The target is a carrier domain-containing protein, or one domain of it: MITSKVHAIWGRALNRDDFSDDDNFFILGGNSLTMTRIQREIHAEIGVAVPMDLLFRKSTVKEISEHIGAALSAD

The starting binder is a nanobody (VHH) of 117 residues: EVQLVESGGGLVQPGGSLTLSCAASGFTFSNADMAWYRQAPGKKRELVAFIMVVGIPFYMDSVKGRFTISRDNAKNSVYLQMNSLRAEDTAVYYCAANDLVLNRLSWGQGTLVTVSS

The predicted pose of the binder on its target:
């Protein structure tokens, strides 16, 4: 559920759908502008504000989805 | 043609230091986010450090406090200062440029860093 939403957000930002949840965002062609878009869309669609430095450090769908899930559970 | 040429790799003892350099050409350097990646044998290529066009750096947890990325737009160069090196830092290190205007990712050829006694 969270992972599927994050995967879709990444796919729109990268304009591709041929990647796994373990693939690194920047290796797939992402950059700081597309990461900013991802940050906004995660907030809009999931309701979690993820700091930019965390997005760079958790730069796979799997990693950031784990963070988002933990953040939602702490509420 | 985009070129990213890494240098500064070599053999170093644990606890030692190295400075990697990446000379860039063939694109507008100031339009690109710059990064260092590394790939150890049998592992996926992983981000090490990232520096935005505006000069803001980001580091993976494994290198934070030990590595410093910097850029010099006048010299079209990005650097990685590596201190307190460990055996697990052994890898081929790649310079990468992500041109924000052209939405184009380019890679260097890599430079080998071996941390061994």
């Amino acid at each position: 559920m969270i992972t599927s939403k994050v995967h879709a957000i990444w796919g729109r930002a990268l304009n591709r759908d041929d990647f796994s949840d373990d693939d690194n965002f920047f290796i797939l062609g992402g950059n700081s502008l597309t990461m900013t878009r991802i940050q906004r869309e995660i907030h809009a669609e999931i309701g979690v504000a993820v700091p930019m430095d965390l997005l760079f450090r958790k730069s796979t769908v799997k990693e950031i989805s784990e963070h988002i899930g933990a953040a939602l559970s702490a509420d | 043609e985009v070129q990213l040429v890494e240098s500064g790799g070599g053999l170093v003892q644990p606890g030692g230091s190295l400075t990697l350099s990446c000379a860039a050409s063939g694109f507008t350097f100031s339009n690109a986010d710059m990064a260092w990646y590394r790939q150890a044998p049998g592992k996926k290529r992983e981000l090490v450090a990232f520096i935005m066009v505006v000069g803001i750096p980001f580091y993976m947890d494994s290198v934070k406090g030990r590595f410093t990325i910097s850029r010099d737009n006048a010299k079209n160069s990005v650097y990685l200062q590596m201190n307190s090196l460990r055996a697990e830092d052994t890898a081929v290190y790649y310079c990468a440029a992500n041109d924000l205007v052209l939405n184009r990712l380019s890679w260097g050829q890599g430079t080998l860093v071996t941390v061994s006694s």

The site on the target has three parts. F26 and I27 form a hydrophobic patch on a helix. The loop G29, G30 and N31, leading into helical S32 and L33, offers backbone and side-chain partners for hydrogen bonds. A further helical stretch sets nonpolar M52 and F56 beside charged D53 and R57. The nanobody meets this surface with its framework and all three hypervariable loops (CDRs).

Residues are numbered sequentially along each chain, not by an antibody scheme. Nothing here is measured in a laboratory: every structure and every effect is a computed prediction.

## Design 1: glycine at 103

For binding to the target, N103G is predicted to be inconsequential. In the starting binder, N103 of CDR3 forms a hydrogen bond with target N31, whereas glycine makes no lasting contact. The bond seems to be worth little, perhaps because water can satisfy both amides about as well. The starting design is retained.

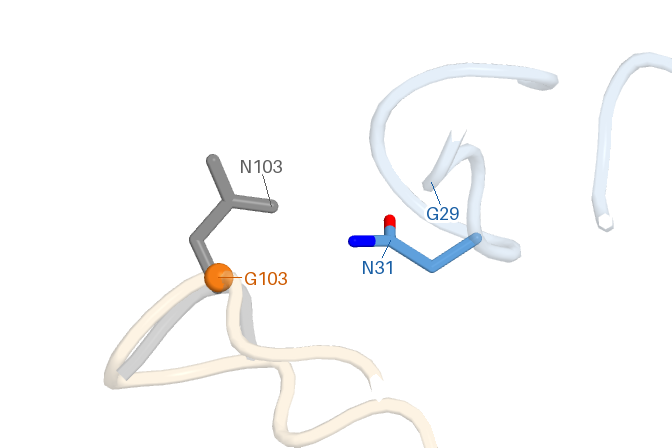
N103G near target G29 and N31, with the old side chain in gray, the new residue in orange and the target residues in blue. Dashes in these pictures mark polar contacts in a single prediction; the description keeps to bonds found in a majority of the models.

## Design 2: methionine at 58

Should the binder carry F58M, its predicted affinity holds steady. The CDR2 phenylalanine lies against target D53 and F56, while methionine keeps F56 and exchanges D53 for target M52. Binder L47 and M60 also reach F56, although M60 leaves target R57 and binder W107 leaves target I27. One set of nonpolar contacts apparently replaces another of similar value, and the substitution is not kept.

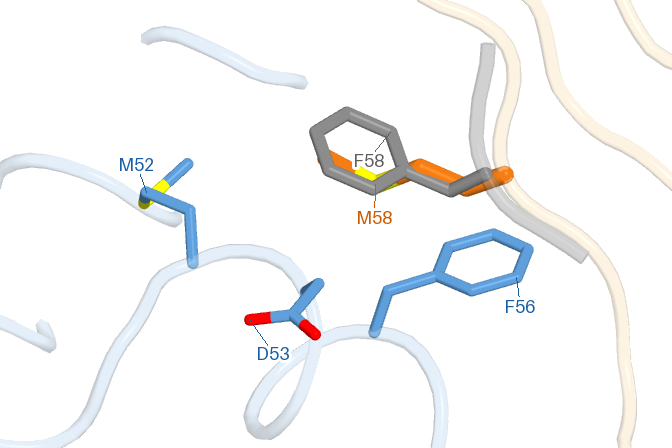
F58M beside target M52, D53 and F56.

## Design 3: positions 58, 59, 98 and 103

Carrying F58V/Y59F/N98D/N103F, the modelled complex appears far less stable than the starting one, and the binder has no reliable placement. Valine shortens the side chain that meets target D53 and F56, and position 59, which only grazes target R57, loses a hydroxyl. The asparagines that bond to target G30 and N31 become an acid and a bulky ring. Any of these could contribute to the loss.

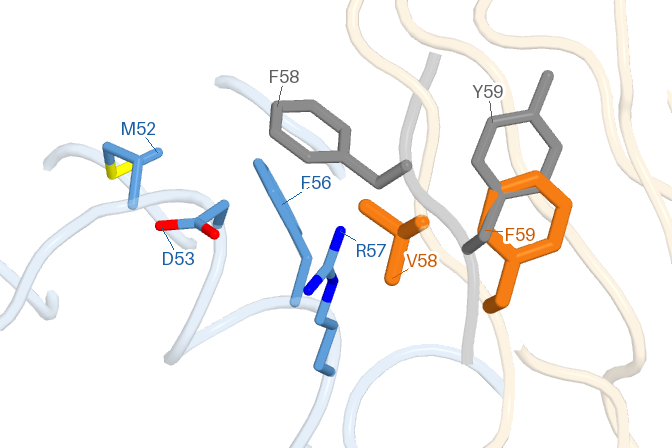
F58V and Y59F with target M52, D53, F56 and R57.

## Design 4: glycine at 33

For binding to the target, D33G is predicted to be harmful. D33 in CDR1 is hydrogen-bonded to both the backbone and the side chain of target S32; with glycine, the binding geometry becomes uncertain. A carboxylate is well suited to accept bonds from a backbone amide and a neighbouring hydroxyl, so this pairing probably helps to fix the binder in position. D33 stays.

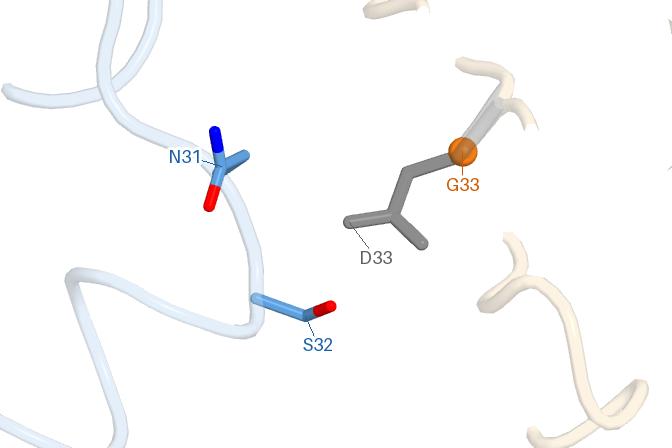
D33G, with the variant laid onto the earlier design's pose, near target N31 and S32.

## Design 5: glutamine at 98

Should the binder carry N98Q, its affinity is expected to stay about the same. N98 in CDR3 bonds to the backbone of target G30. Glutamine, longer by a methylene, preserves that bond, adds one to the G29 backbone and rests against N31. The added contacts bring no evident gain, possibly because a more flexible side chain costs more to order. The substitution is set aside.

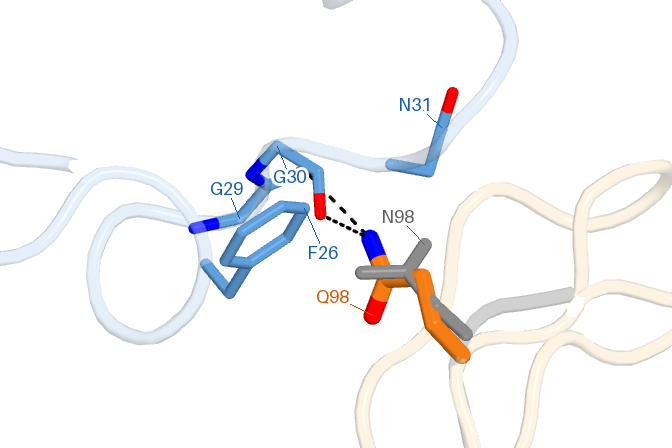
N98Q among target F26, G29, G30 and N31.

## Design 6: isoleucine at 100

Carrying L100I, the modelled complex appears as stable as the starting one. Both isomers sit against target N31 and L33 from CDR3. Moving the branch point leaves size and hydrophobicity nearly unchanged, which is probably why this contact accepts either. The starting binder remains the best design so far.

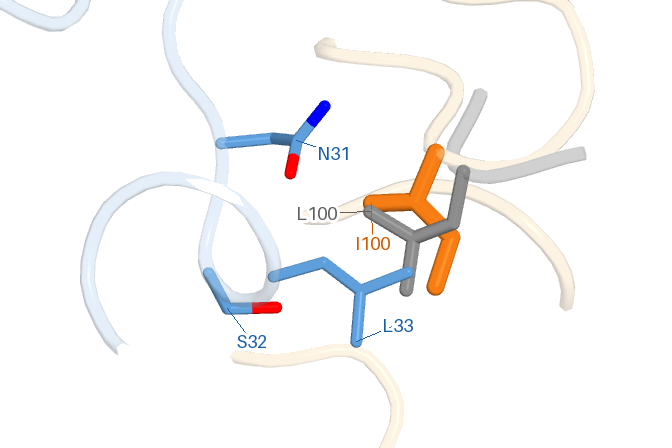
L100I beside target N31, S32 and L33.

## Design 7: positions 33, 98, 103 and 105

For binding to the target, D33I/N98P/N103G/L105H is predicted to be very harmful, and no dependable arrangement of the complex emerges. The side chains that bond to target S32, G30 and N31 all disappear, and a more polar ring replaces the leucine on target I27. N103G is tolerated alone and removing D33 is not, which makes D33I a suspect, but proline and histidine may add to the damage.

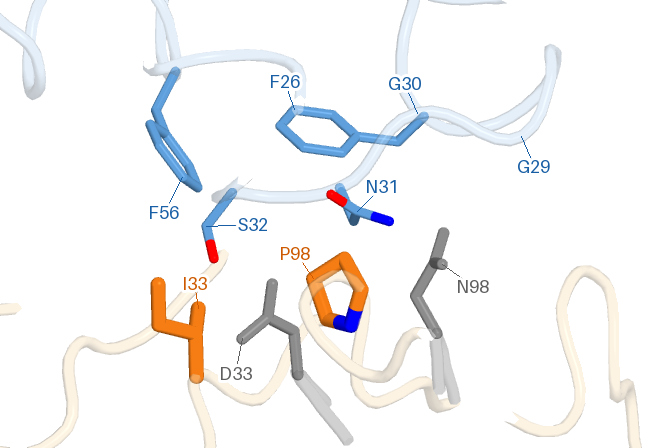
N98P and D33I with target F26, G29, G30, N31, S32 and F56.

## Design 8: arginine at 105

Should the binder carry L105R, its predicted affinity rises. Leucine at this CDR3 position offers target I27 only a nonpolar surface. Arginine still lies against I27 and also forms hydrogen bonds to the backbone of F26 and I27, as suits an aliphatic stem ending in a group that donates to carbonyl oxygens.

Elsewhere, binder L47 gains target F56 and binder F58 gains target M52. Binder N98 loses its bond to G30, and binder M60 and W107 lose contact with R57 and I27, respectively. The new backbone bonds plausibly tip the balance. L105R is carried forward.

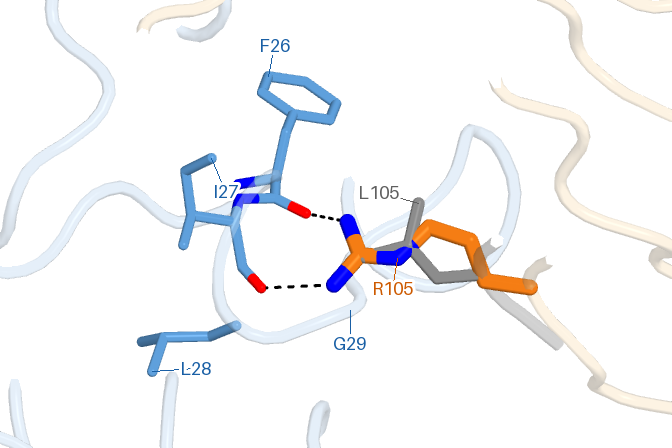
L105R alongside target F26, I27, L28 and G29.

## Design 9: methionine at 100

Carrying L100M, the modelled complex appears far less stable than the best design so far. Leucine covers target N31 and L33, but the methionine variant cannot be placed with confidence. Since isoleucine is tolerated in the starting binder, the position may prefer a compact, branched side chain to a long, flexible one. The contacts do not explain the size of the loss.

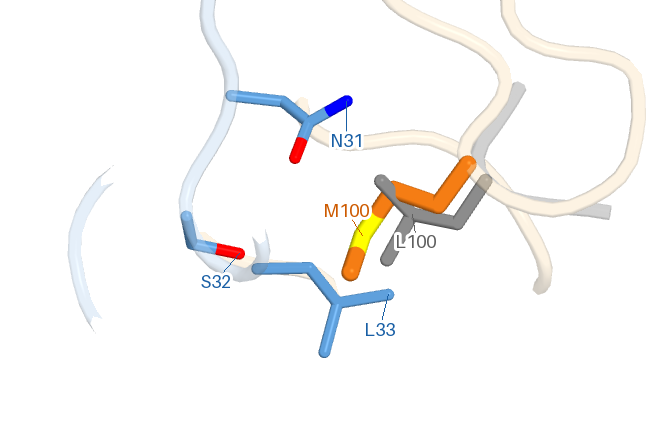
L100M near target N31, S32 and L33.

## Design 10: tyrosine at 50

For binding to the target, F50Y is predicted to be highly beneficial. F50 in CDR2 nestles among target F26, N31 and F56. Tyrosine keeps these contacts, and its hydroxyl forms a hydrogen bond to the backbone of target S32, the residue already held by binder D33. A ring that is already seated can probably supply such a bond at little cost in flexibility.

The framework adjusts as well: binder K64 forms a salt bridge with target D53, and M60 and D61 settle against target R57, while L47 leaves target F56. F50Y joins L105R in the best design so far.

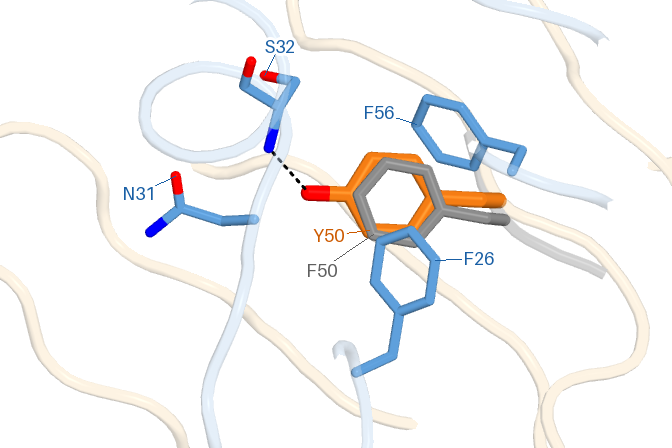
F50Y among target F26, N31, S32 and F56.

## Design 11: positions 50, 52, 58 and 105

Should the binder carry Y50F/M52F/F58Y/R105L, its predicted affinity falls sharply, and its position on the target is unresolved. The reversions at 50 and 105 remove the groups that bond to the backbone of target S32, F26 and I27. A rigid ring also replaces binder M52 beside S32, and position 58 gains a hydroxyl. Undoing both earlier gains is a likely cause, though the other substitutions may share in it.

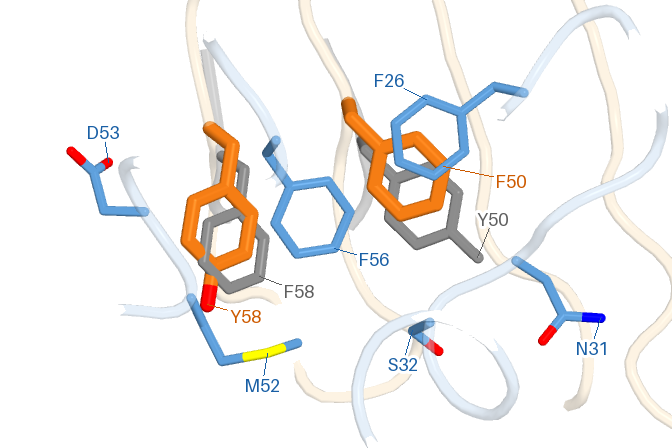
Y50F and F58Y with target F26, N31, S32, M52, D53 and F56.

## Design 12: positions 33, 50, 59 and 103

Carrying D33A/Y50R/Y59R/N103R, the modelled complex appears far less stable than the best design so far and has no trustworthy geometry. Both hydrogen-bonding partners of target S32 are replaced, and the ring between target F26 and F56 gives way to a charge. Positions 59 and 103 are peripheral, although arginine at 59 could repel target R57. The individual effects cannot be separated.

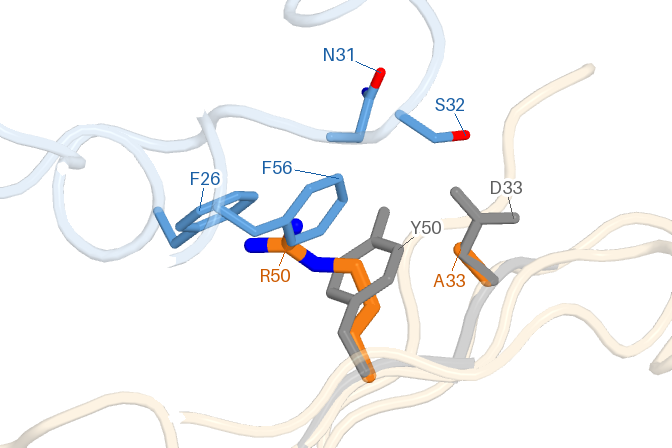
Y50R and D33A, with the variant laid onto the earlier design's pose, near target F26, N31, S32 and F56.

## Design 13: positions 52, 98, 104 and 105

For binding to the target, M52T/N98H/R104L/R105L is predicted to be beneficial. N98, which at this stage rests on target N31, becomes a histidine that lies against target F26 and bonds to the G30 backbone. Its imidazole offers a flat face and a polar edge, a reasonable match for a spot where an aromatic residue adjoins exposed backbone.

Threonine at binder position 52 only brushes target S32, and position 104 has no persistent contact before or after. L105 gives up arginine's backbone bonds for nonpolar contact with target I27. Binder Y37, R45 and Y50 lose contact with F26, I27 and N31, respectively. This design alone cannot assign the gain, and all four substitutions are carried forward.

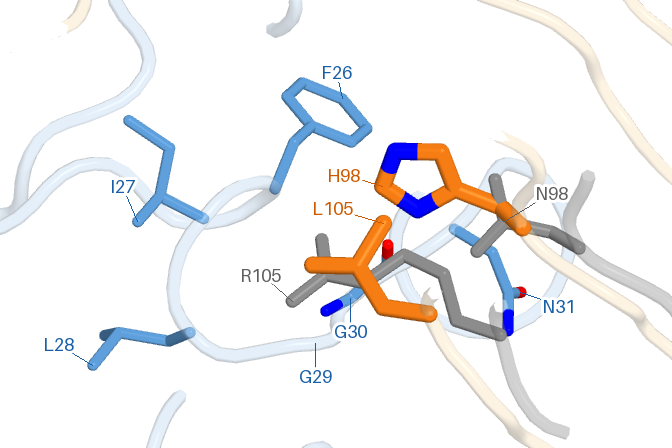
R105L and N98H along the target stretch from F26 to N31.

## Design 14: aspartate at 103

Should the binder carry N103D, its predicted affinity is essentially unchanged. Asparagine now only skims target G29 and N31, and aspartate does the same. Together with the glycine result, this suggests a rim position where a negative charge can remain solvated. N103 is retained.

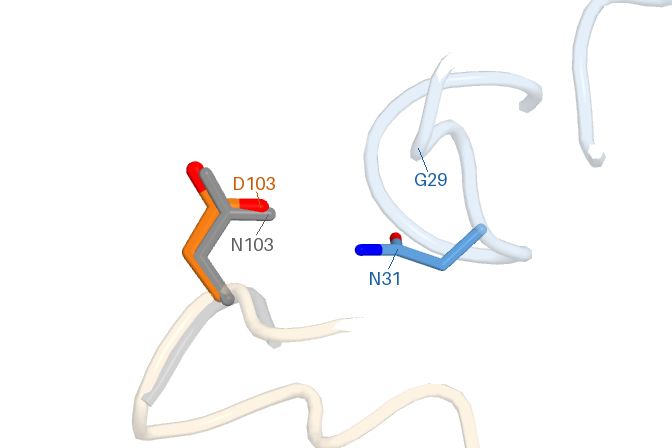
N103D near target G29 and N31.

## Design 15: asparagine at 98

Carrying H98N, the modelled complex appears far less stable than the best design so far. Asparagine still bonds to the backbone of target G30, but it leans on N31 instead of F26. New contacts from binder Y37, D61 and W107 to target F26, R57 and I27 do not compensate. This reversion isolates one substitution from design 13 and shows that H98 matters in this background, probably through its ring's contact with F26.

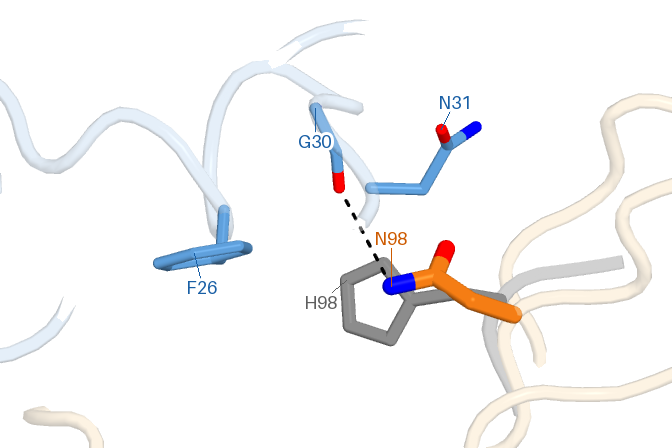
H98N beside target F26, G30 and N31.

## Design 16: positions 58, 59, 100 and 105

For binding to the target, F58N/Y59N/L100G/L105I is predicted to be strongly harmful. N58 keeps target F56 but loses target M52 and D53, and N59 loses a faint contact with R57. G100 releases target L33 and scarcely reaches N31. I105 keeps I27 and adds G29, and binder T52 settles onto S32. Lost nonpolar surface at 58 and 100 is the likeliest explanation, though neither substitution is tested alone.

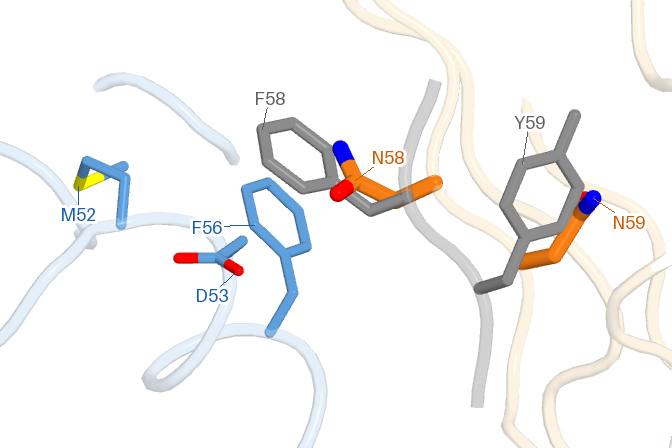
F58N and Y59N with target M52, D53 and F56.

## Design 17: positions 33, 50, 58 and 98

Should the binder carry D33Y/Y50P/F58Y/H98F, its affinity is expected to fall steeply. It adopts a different pose, with Y33 on target F56, P50 on F56 and R57, Y58 on R57, and F98 on F26 and F56. The hydrogen bonds from positions 33, 50 and 98 to target S32 and G30 are gone. Ring contacts apparently cannot replace these directional bonds in setting the binder's orientation.

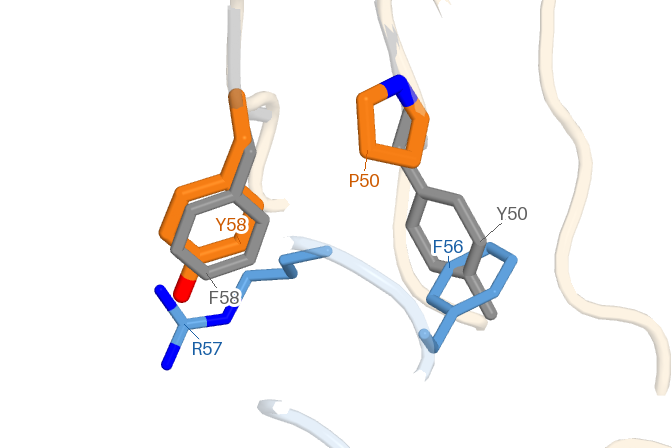
Y50P and F58Y, with the old binder laid onto the new pose, near target F56 and R57.

## Design 18: positions 33, 50, 52 and 105

Carrying D33H/Y50H/T52H/L105I, the modelled complex appears much less stable than the best design so far, with no well-defined binding mode. The three histidines all replace residues that face target S32. Histidine lacks aspartate's negative charge and tyrosine's reach, and it is bulkier than threonine, so lost bonds and crowding are both plausible. L105I, next to target I27, looks milder, but its share is unknown.

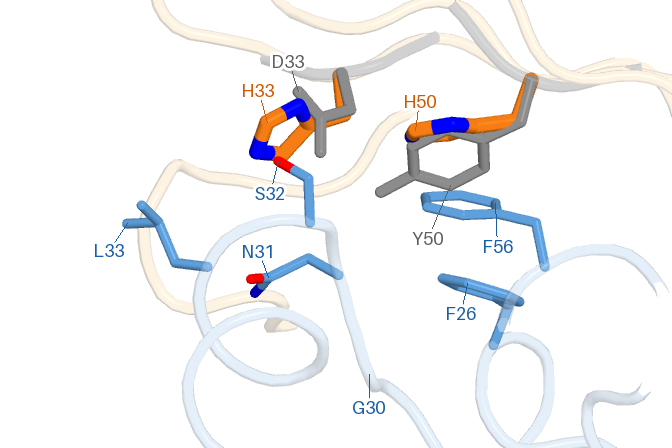
Y50H and D33H, with the variant laid onto the earlier design's pose, near target F26, G30, N31, S32, L33 and F56.

## Design 19: glutamine at 59

For binding to the target, Y59Q is predicted to make little difference. Tyrosine and glutamine alike make only glancing contact with target R57. Unlike its CDR2 neighbour F58, this ring seems to contribute little to the interface. The substitution is not kept.

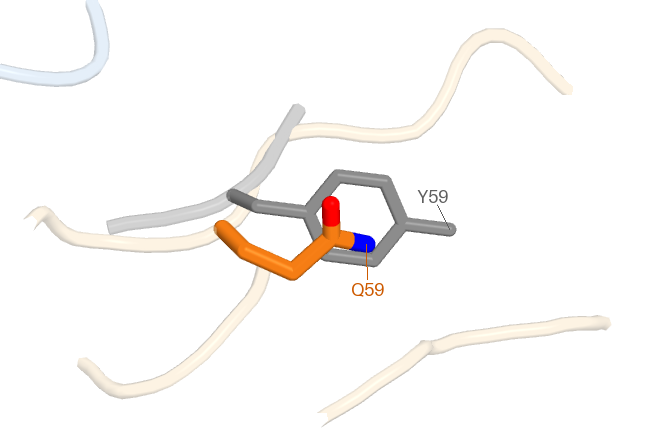
Y59Q, with no target residue close enough to be drawn.

## The resulting binder

Design 13 is the best overall, and its predicted binding is far better than that of the starting nanobody, with a confidently modelled interface. It differs from the start by F50Y/M52T/N98H/R104L, position 105 having returned to leucine.

Its sequence is: EVQLVESGGGLVQPGGSLTLSCAASGFTFSNADMAWYRQAPGKKRELVAYITVVGIPFYMDSVKGRFTISRDNAKNSVYLQMNSLRAEDTAVYYCAAHDLVLNLLSWGQGTLVTVSS

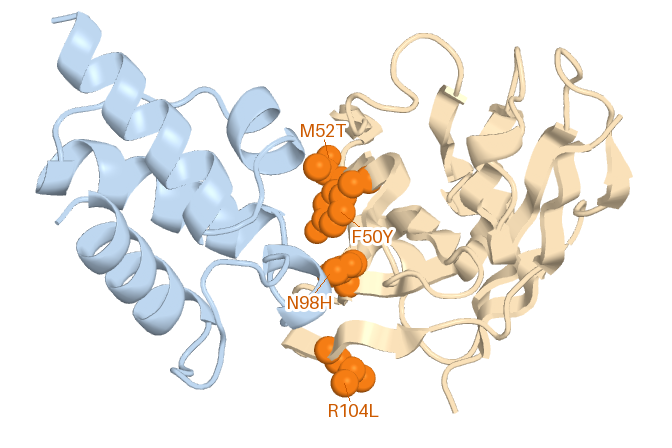
The whole final complex, with the target in pale blue, the binder in pale orange and the side chains that differ from the start as orange spheres.

## What the target wants from a binder

The predictions favor a binder that covers target F26 and F56 while forming hydrogen bonds to the adjacent S32 and G30. Three binder positions carry this arrangement. Aspartate at 33 holds the backbone and hydroxyl of S32, tyrosine at 50 joins aromatic contact to a bond with the S32 backbone, and histidine at 98 spans F26 and the G30 backbone.

Around this centre, the predictions favor a large hydrophobic side chain at 58, phenylalanine or methionine, and a branched aliphatic one at 100, leucine or isoleucine. Position 105 covers target I27: arginine improves the starting binder, while leucine serves in the final combination. Framework Y37 and L47 adjoin the hydrophobic patch, and D61 and K64 form salt bridges with target R57 and D53, although none of these is tested by substitution. Positions 59 and 103 tolerate the single substitutions tried, and the separate value of T52 and L104 is unknown.

The predictions disfavor removing the carboxylate at 33, placing methionine at 100 and returning H98 to asparagine. They also disfavor combinations that replace the partners of target S32 or strip nonpolar surface from binder positions 58 and 100.